The target was a cytoplasmic protein from Flavobacteriaceae.

Target sequence: MLQDKQFLIDTAKMKMPYGKYKGVYLSDVPEAYIVWYKNHGFPKGKLGKMMGFVYELKLNGLEDILRKVRA

Starting minibinder sequence: MTDKEIRALTNRQARILLKISKKKLRKLVRQVYKVADIVEREGTEAALRELYELLGEAISVSQDIVGYERVREERRLGIPQ

A model of the two together, with the target as the first chain:
């Protein structure tokens, strides 16, 4: 679906807007940092949804897909 | 599967579903990477849609596996359900 496809593209291009990894692609943020957010709560809104998606991808060794989609 | 449905499984049912789901996840991961290569080369809308759908399916299966493992471990440790 178009919005589903766009979410994948948006996540692939998204960079952390704040914090220790500000400006780093979500795909490149260290797993431990993403896991911390998983355990303490992702931000509300689209950023939190994208971070949750990245968490699931990292869990399964699939985060490289985001790099491939971005290219 | 919902958390309620997973917690209703017997230990035998959870073991069987875990085995089936792990096999399915391995196949899905291989498919994801194959389609991702097509997306990288061609960038077609159809390939990208298939990739997103496969990723969603892989994540769903992964979440079930995590659930089966959690319930099995909790029961082994005597943690209340």
């Amino acid at each position: 679906m178009l919005q589903d496809k766009q979410f994948l593209i948006d996540t692939a291009k998204m960079k952390m807007p704040y914090g220790k990894y500000k400006g780093v692609y979500l795909s490149d943020v260290p797993e431990a940092y993403i896991v911390w957010y998983k355990n303490h709560g992702f931000p509300k809104g689209k950023l939190g949804k994208m971070m949750g998606f990245v968490y699931e991808l990292k869990l399964n060794g699939l985060e490289d897909i985001l790099r491939k989609v971005r290219a | 599967m919902t958390d309620k449905e997973i917690r209703a499984l017997t230990n035998r049912q959870a073991r069987i579903l875990l085995k089936i789901s792990k096999k399915k996840l391995r196949k899905l991961v291989r498919q994801v990477y194959k389609v991702a290569d097509i997306v990288e080369r061609e960038g077609t809308e159809a390939a990208l849609r298939e990739l997103y759908e496969l990723l969603g399916e892989a994540i769903s299966v992964s979440q079930d596996i995590v659930g089966y493992e959690r319930v099995r471990e909790e029961r082994r440790l005597g943690i209340p359900q």

Every structure and binding effect described here was computed, not measured.

L55Q: predicted binding deteriorated sharply versus the starting sequence, which remained the working design. On binder helix 3, L55 had rested against the target's L8 and I65, and with glutamine there, no reliable bound structure emerged. A polar amide probably fitted poorly among these hydrophobic side chains, where it would shed water without gaining hydrogen bonds.

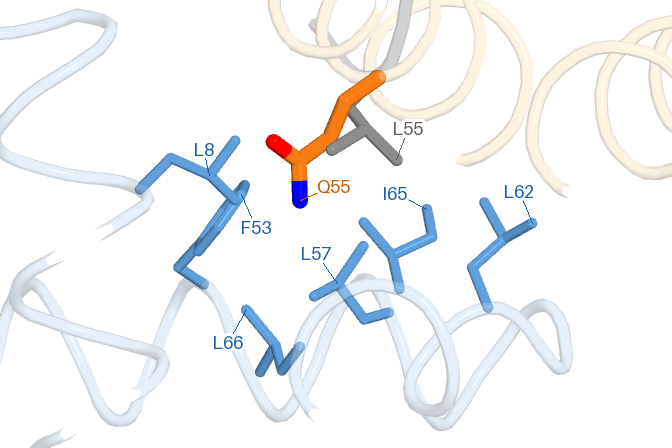
Binder change L55Q, with the old side chain in gray, the new one in orange, and target residues including L8, F53 and I65 in blue. Only one of the repeated predictions is pictured each time, with dashes for its possible hydrogen bonds; the text follows the consensus of the predictions, so the two can differ.

The D37A, L48K, I59R variant was predicted to bind far less strongly and was dropped. In the binder, D37 had formed a salt bridge with target K68, L48 had lain against target K5 and I9, and I59 against target F53 and E56. The variant could not be placed with confidence. Trading two hydrophobic side chains for charged ones while removing a salt bridge was plausibly costly, but the three effects could not be separated.

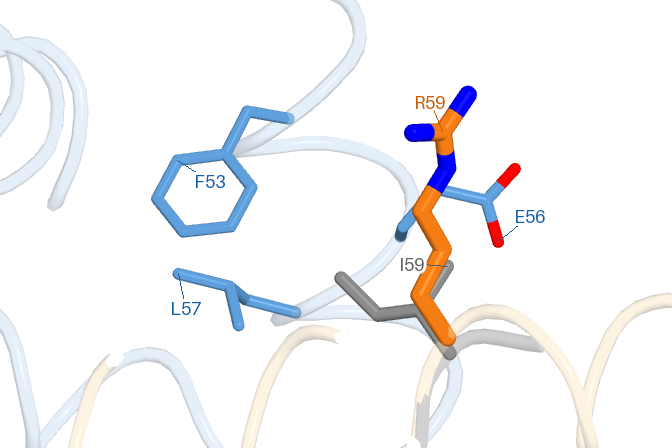
Binder change I59R, laid onto the earlier design's pose, with target F53, E56 and L57.

With E45Y, R49M and S62T, the binder was expected to grip the target much worse, so the working design stood. Binder E45 had paired with target K5, and binder S62 had hydrogen-bonded to target N60, while R49 had no consistent partner. Tyrosine removed a complementary charge, and threonine's extra methyl may have crowded the hydrogen bond, though there was no dependable complex in which to check either idea.

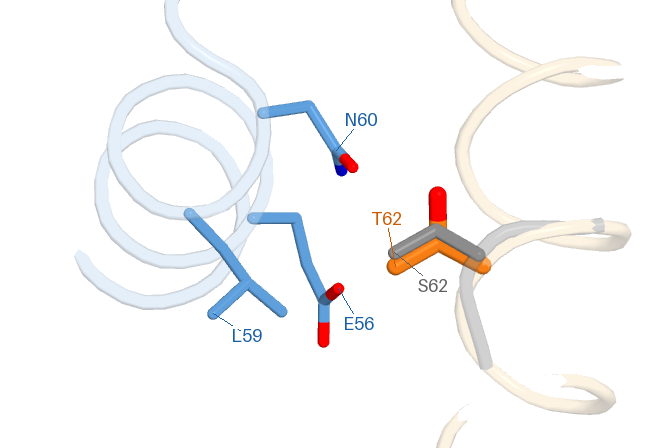
Binder change S62T, laid onto the earlier design's pose, with target E56, L59 and N60.

Next came E45D, which gave a tighter predicted binder and entered the working design. Like glutamate, aspartate on helix 3 touched target K5 and formed a salt bridge with it. Elsewhere, binder Y52 gained contact with target F7. Being one methylene shorter, aspartate may have made the same charge pair with less flexibility to give up.

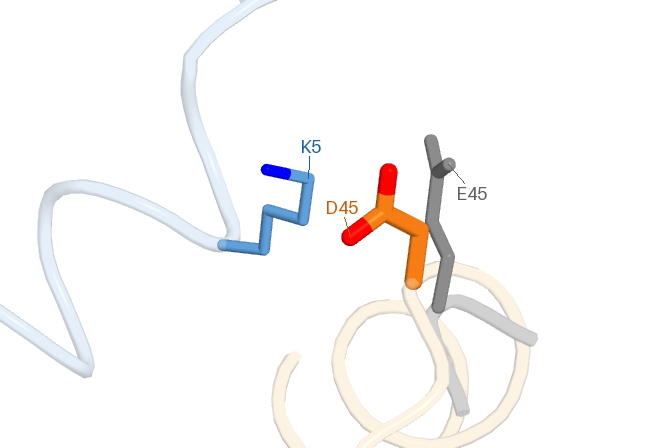
Binder change E45D with target K5.

When the binder took on A36Y, L55W and I59L, its modelled engagement was severely impaired, and none was kept. Binder A36, on helix 2, had only grazed target I65 and K68, while binder L55 and I59 had covered target L8, I65, F53 and E56. No convincing binding arrangement remained. Two large aromatic rings may have overfilled the interface, although the reshaped side chain at 59 could also have contributed.

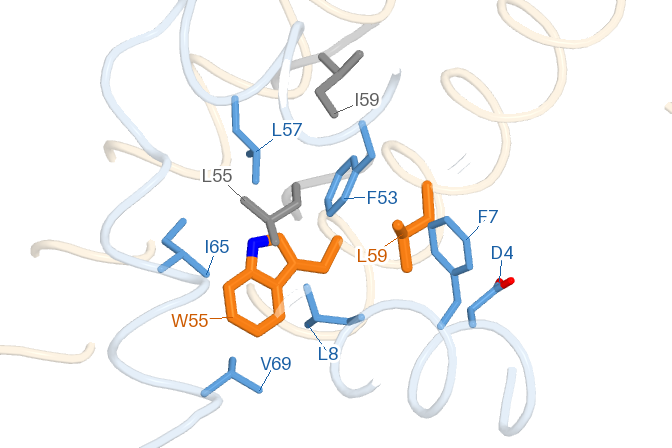
Binder changes L55W and I59L, with target residues including L8, F53 and I65.

Once V29M, D37A and Y52I were introduced, the computed verdict was a large impairment, and the variant was set aside. Binder M29 still met target L62, but A37 lost the salt bridge to target K68. Binder Y52 had touched target D4, F7, L8 and F53, whereas isoleucine reached D4, K5 and L8 and missed both rings. Binder L48 and L51 also lost their respective contacts with target V69 and L8, suggesting a disturbance along helix 3.

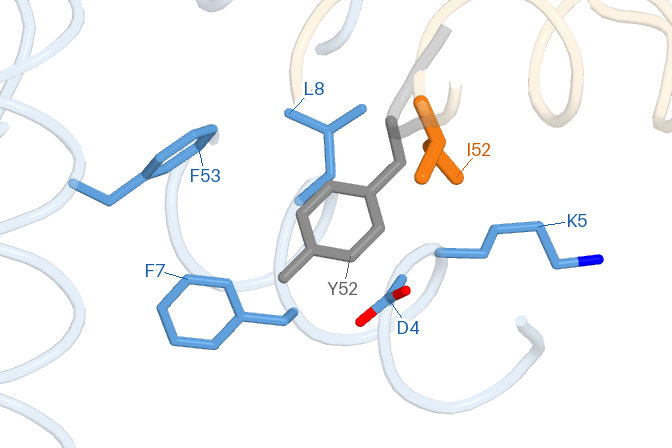
Binder change Y52I with target D4, K5, F7, L8 and F53.

L25M, V32L and R49E: predicted binding held steady, and the working design stayed as it was. Binder M25, like the leucine, only skimmed target N60. Binder L32 reached target L62 as well as I65, and E49 settled against target K5. Contacts appeared elsewhere with target F53, V69 and A71, but binder Y33 lost its hold on target G61 and L62. The gains and losses may have cancelled.

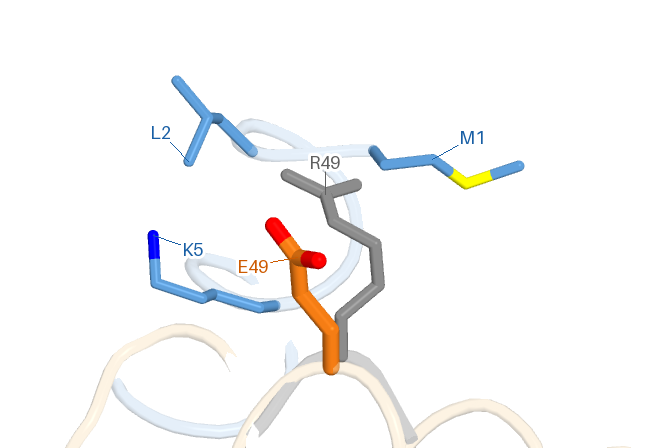
Binder change R49E with target M1, L2 and K5.

The Y33R variant was predicted to bind more strongly and became the working design. On helix 2, the tyrosine had hydrogen-bonded to the backbone of target G61 and leaned on target L62, I65 and K68. Arginine kept the hydrogen bond and exchanged that packing for a salt bridge with target D64. Its long, positively charged side chain could serve both partners, which probably explained the gain. Binder V39 also met target V69, while binder E40 lost its salt bridge to target K68.

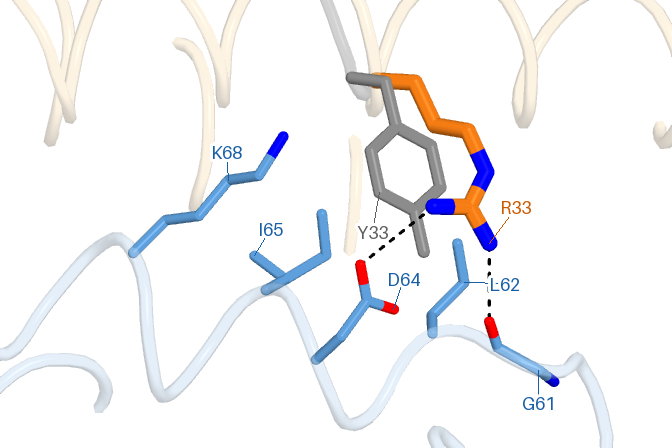
Binder change Y33R with target G61, L62, D64, I65 and K68.

With A36G, the modelled binder gripped the target about the same, and the variant was not adopted. The alanine had sat against target I65, whereas glycine scarcely reached I65 or K68. The methyl group's contact apparently contributed little.

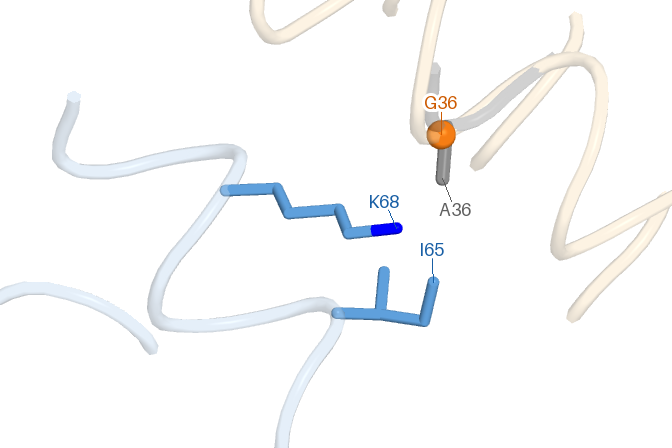
Binder change A36G with target I65 and K68.

L55Q was evaluated again, now alongside D45 and R33, and the result was a far looser predicted binder than the working design. Binder L55 had been nestled against target L8 and F53, and glutamine again left no trustworthy complex. The altered charge pairs elsewhere seemingly could not make up for this hydrophobic contact, and leucine stayed.

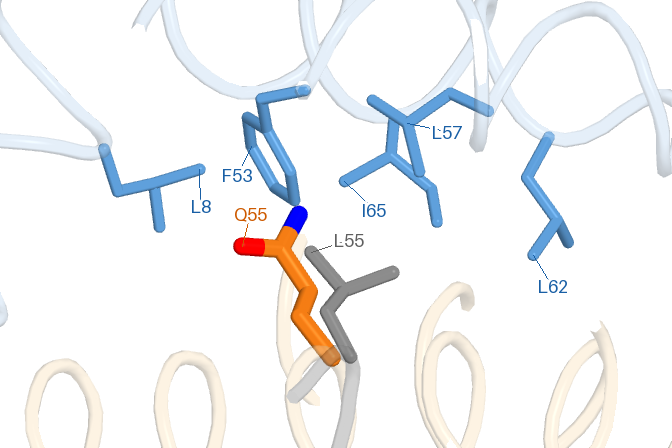
Binder change L55Q with target L8, F53, L57, L62 and I65.

When the binder took on S62I, its predicted engagement was greatly impaired, so serine was retained. Its hydroxyl had hydrogen-bonded to target N60, and the isoleucine variant found no well-defined position on the target. This single change pointed to a need for a small polar side chain here on helix 3, though it could not distinguish the lost bond from the added bulk.

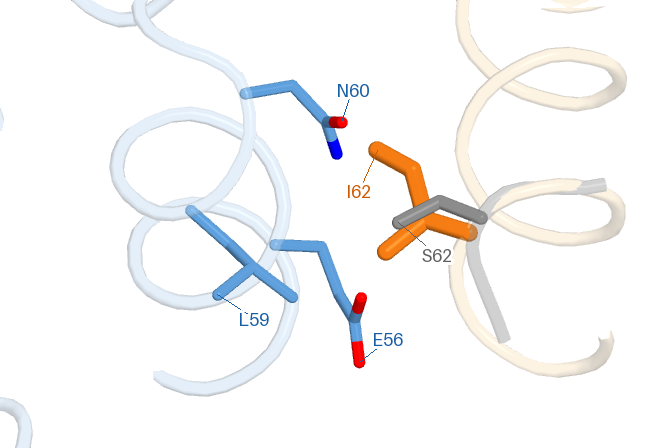
Binder change S62I, laid onto the earlier design's pose, with target E56, L59 and N60.

Once E40D, D45W and Y52I were introduced, the computed verdict was a heavy loss of binding, and all three were discarded. Binder D40 still touched target K68, and W45 lay against target K5 but could form no salt bridge. Binder I52 contacted target Q3, K5 and L8 in place of L2, D4, F7 and L8. Binder V39 and L48 lost target V69, and L51 lost target L8. Both variants containing Y52I thus shed similar packing, which cast suspicion on the beta-branched isoleucine without isolating it.

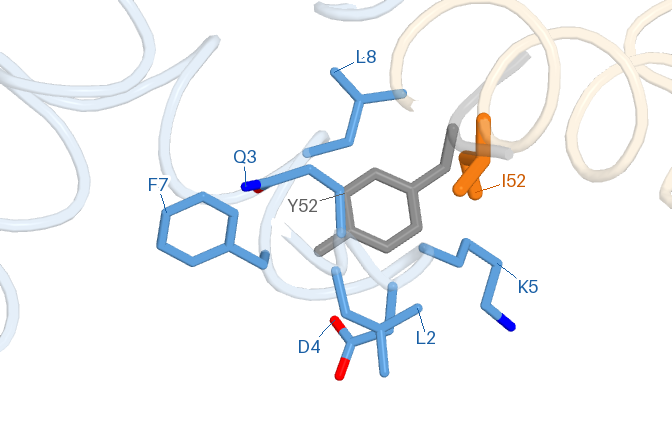
Binder change Y52I with target L2, Q3, D4, K5, F7 and L8.

A36G, Y52A and Y68M: predicted binding improved, and all three joined the working design. Binder G36 only brushed target I65 and K68. Binder A52 gave up the tyrosine's packing against target L2, D4, F7 and L8 for glancing contacts, and binder position 68 had no regular target partner before or after. The contacts did not explain the gain. Since A36G alone had been neutral, the other changes or the combination were the likelier source.

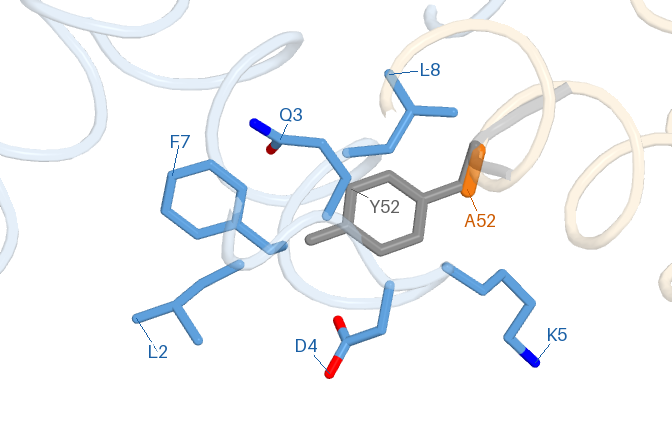
Binder change Y52A with target L2, Q3, D4, K5, F7 and L8.

The L48N variant was expected to bind about as strongly as the working design and was not carried forward. Leucine had contacted target K5 and V69. Asparagine kept only K5, while binder A52 gained packing against target L8. This spot on helix 3 apparently tolerated a neutral polar group, perhaps because it lay beside a flexible, charged lysine.

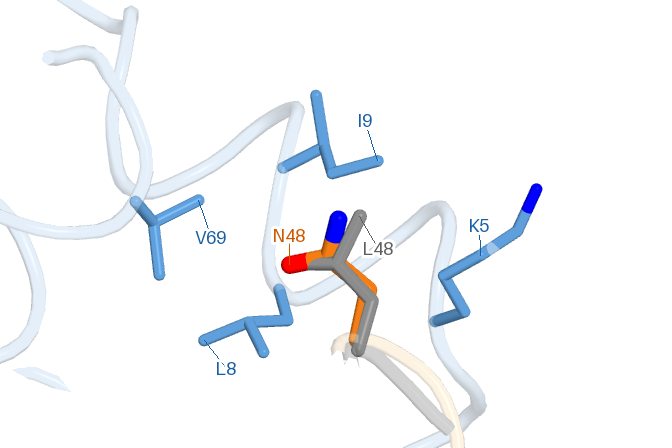
Binder change L48N with target K5, L8, I9 and V69.

With D45S, the binder's computed grip was about the same, and aspartate stayed. Serine replaced the salt bridge and packing against target K5 with a hydrogen bond to that residue. Together with E45D, this suggested that a short polar partner for the lysine mattered more than the negative charge itself.

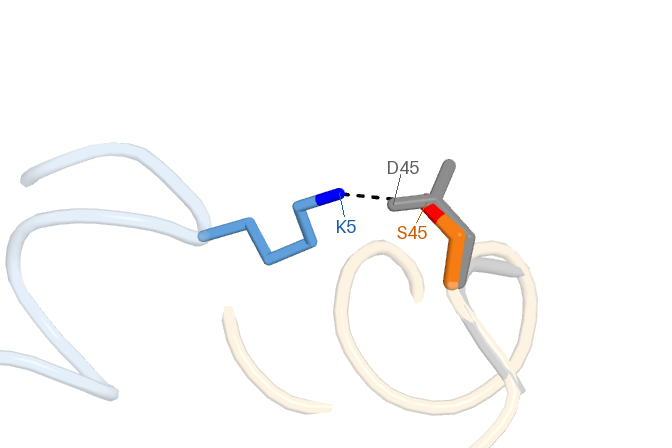
Binder change D45S with target K5.

L51N was evaluated and gave a looser predicted binder than the working design, so it was not kept. On helix 3, leucine had pressed against target L8 and I65, both of which asparagine hardly reached. The substitution tolerated at binder position 48 was costly here, probably because these partners were purely hydrophobic.

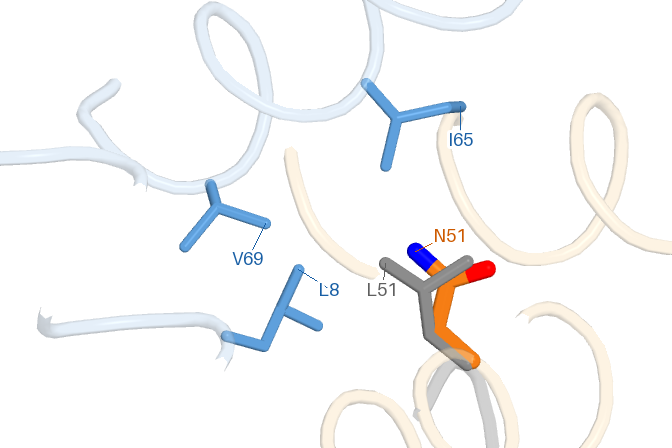
Binder change L51N with target L8, I65 and V69.

The best design overall carried Y33R, A36G, E45D, Y52A and Y68M. It was predicted to bind far better than the start, with a confidently modelled interface.

Final sequence: MTDKEIRALTNRQARILLKISKKKLRKLVRQVRKVGDIVEREGTDAALRELAELLGEAISVSQDIVGMERVREERRLGIPQ

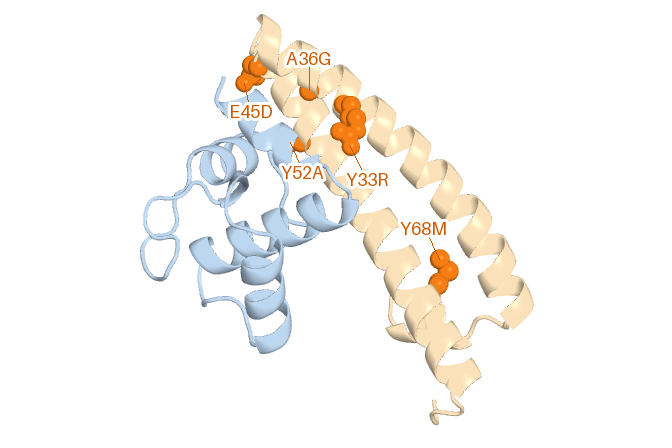
The whole final complex, with the target in pale blue, the binder in pale orange, and side chains that differ from the start as orange spheres.

Against this target, the predictions favored a hydrophobic center on binder helix 3, with leucines at 51 and 55 covering target L8, F53 and I65. Around it, binder V29, V32, V39 and I59 supplied further packing against target L62, I65, V69 and F53, though none of these was changed alone.

Among the polar contacts, they favored arginine at binder position 33 for target G61 and D64, a short aspartate or serine at 45 for target K5, and serine at 62 for target N60. The best design also kept the salt bridge from binder D37 to target K68 and the hydrogen bond from binder Q63 to target E56, whose separate worth was untested. Binder position 36 accepted alanine or glycine, 48 accepted leucine or asparagine, and 52 did not need an aromatic ring.

The clearest things to avoid were polar amides at binder positions 51 and 55 and isoleucine at 62. Large aromatics at 36, 45 or 55, positive charges at 48 or 59, alanine at 37 and isoleucine at 52 also accompanied much weaker predicted binding, but only in combined changes, so those warnings were less certain.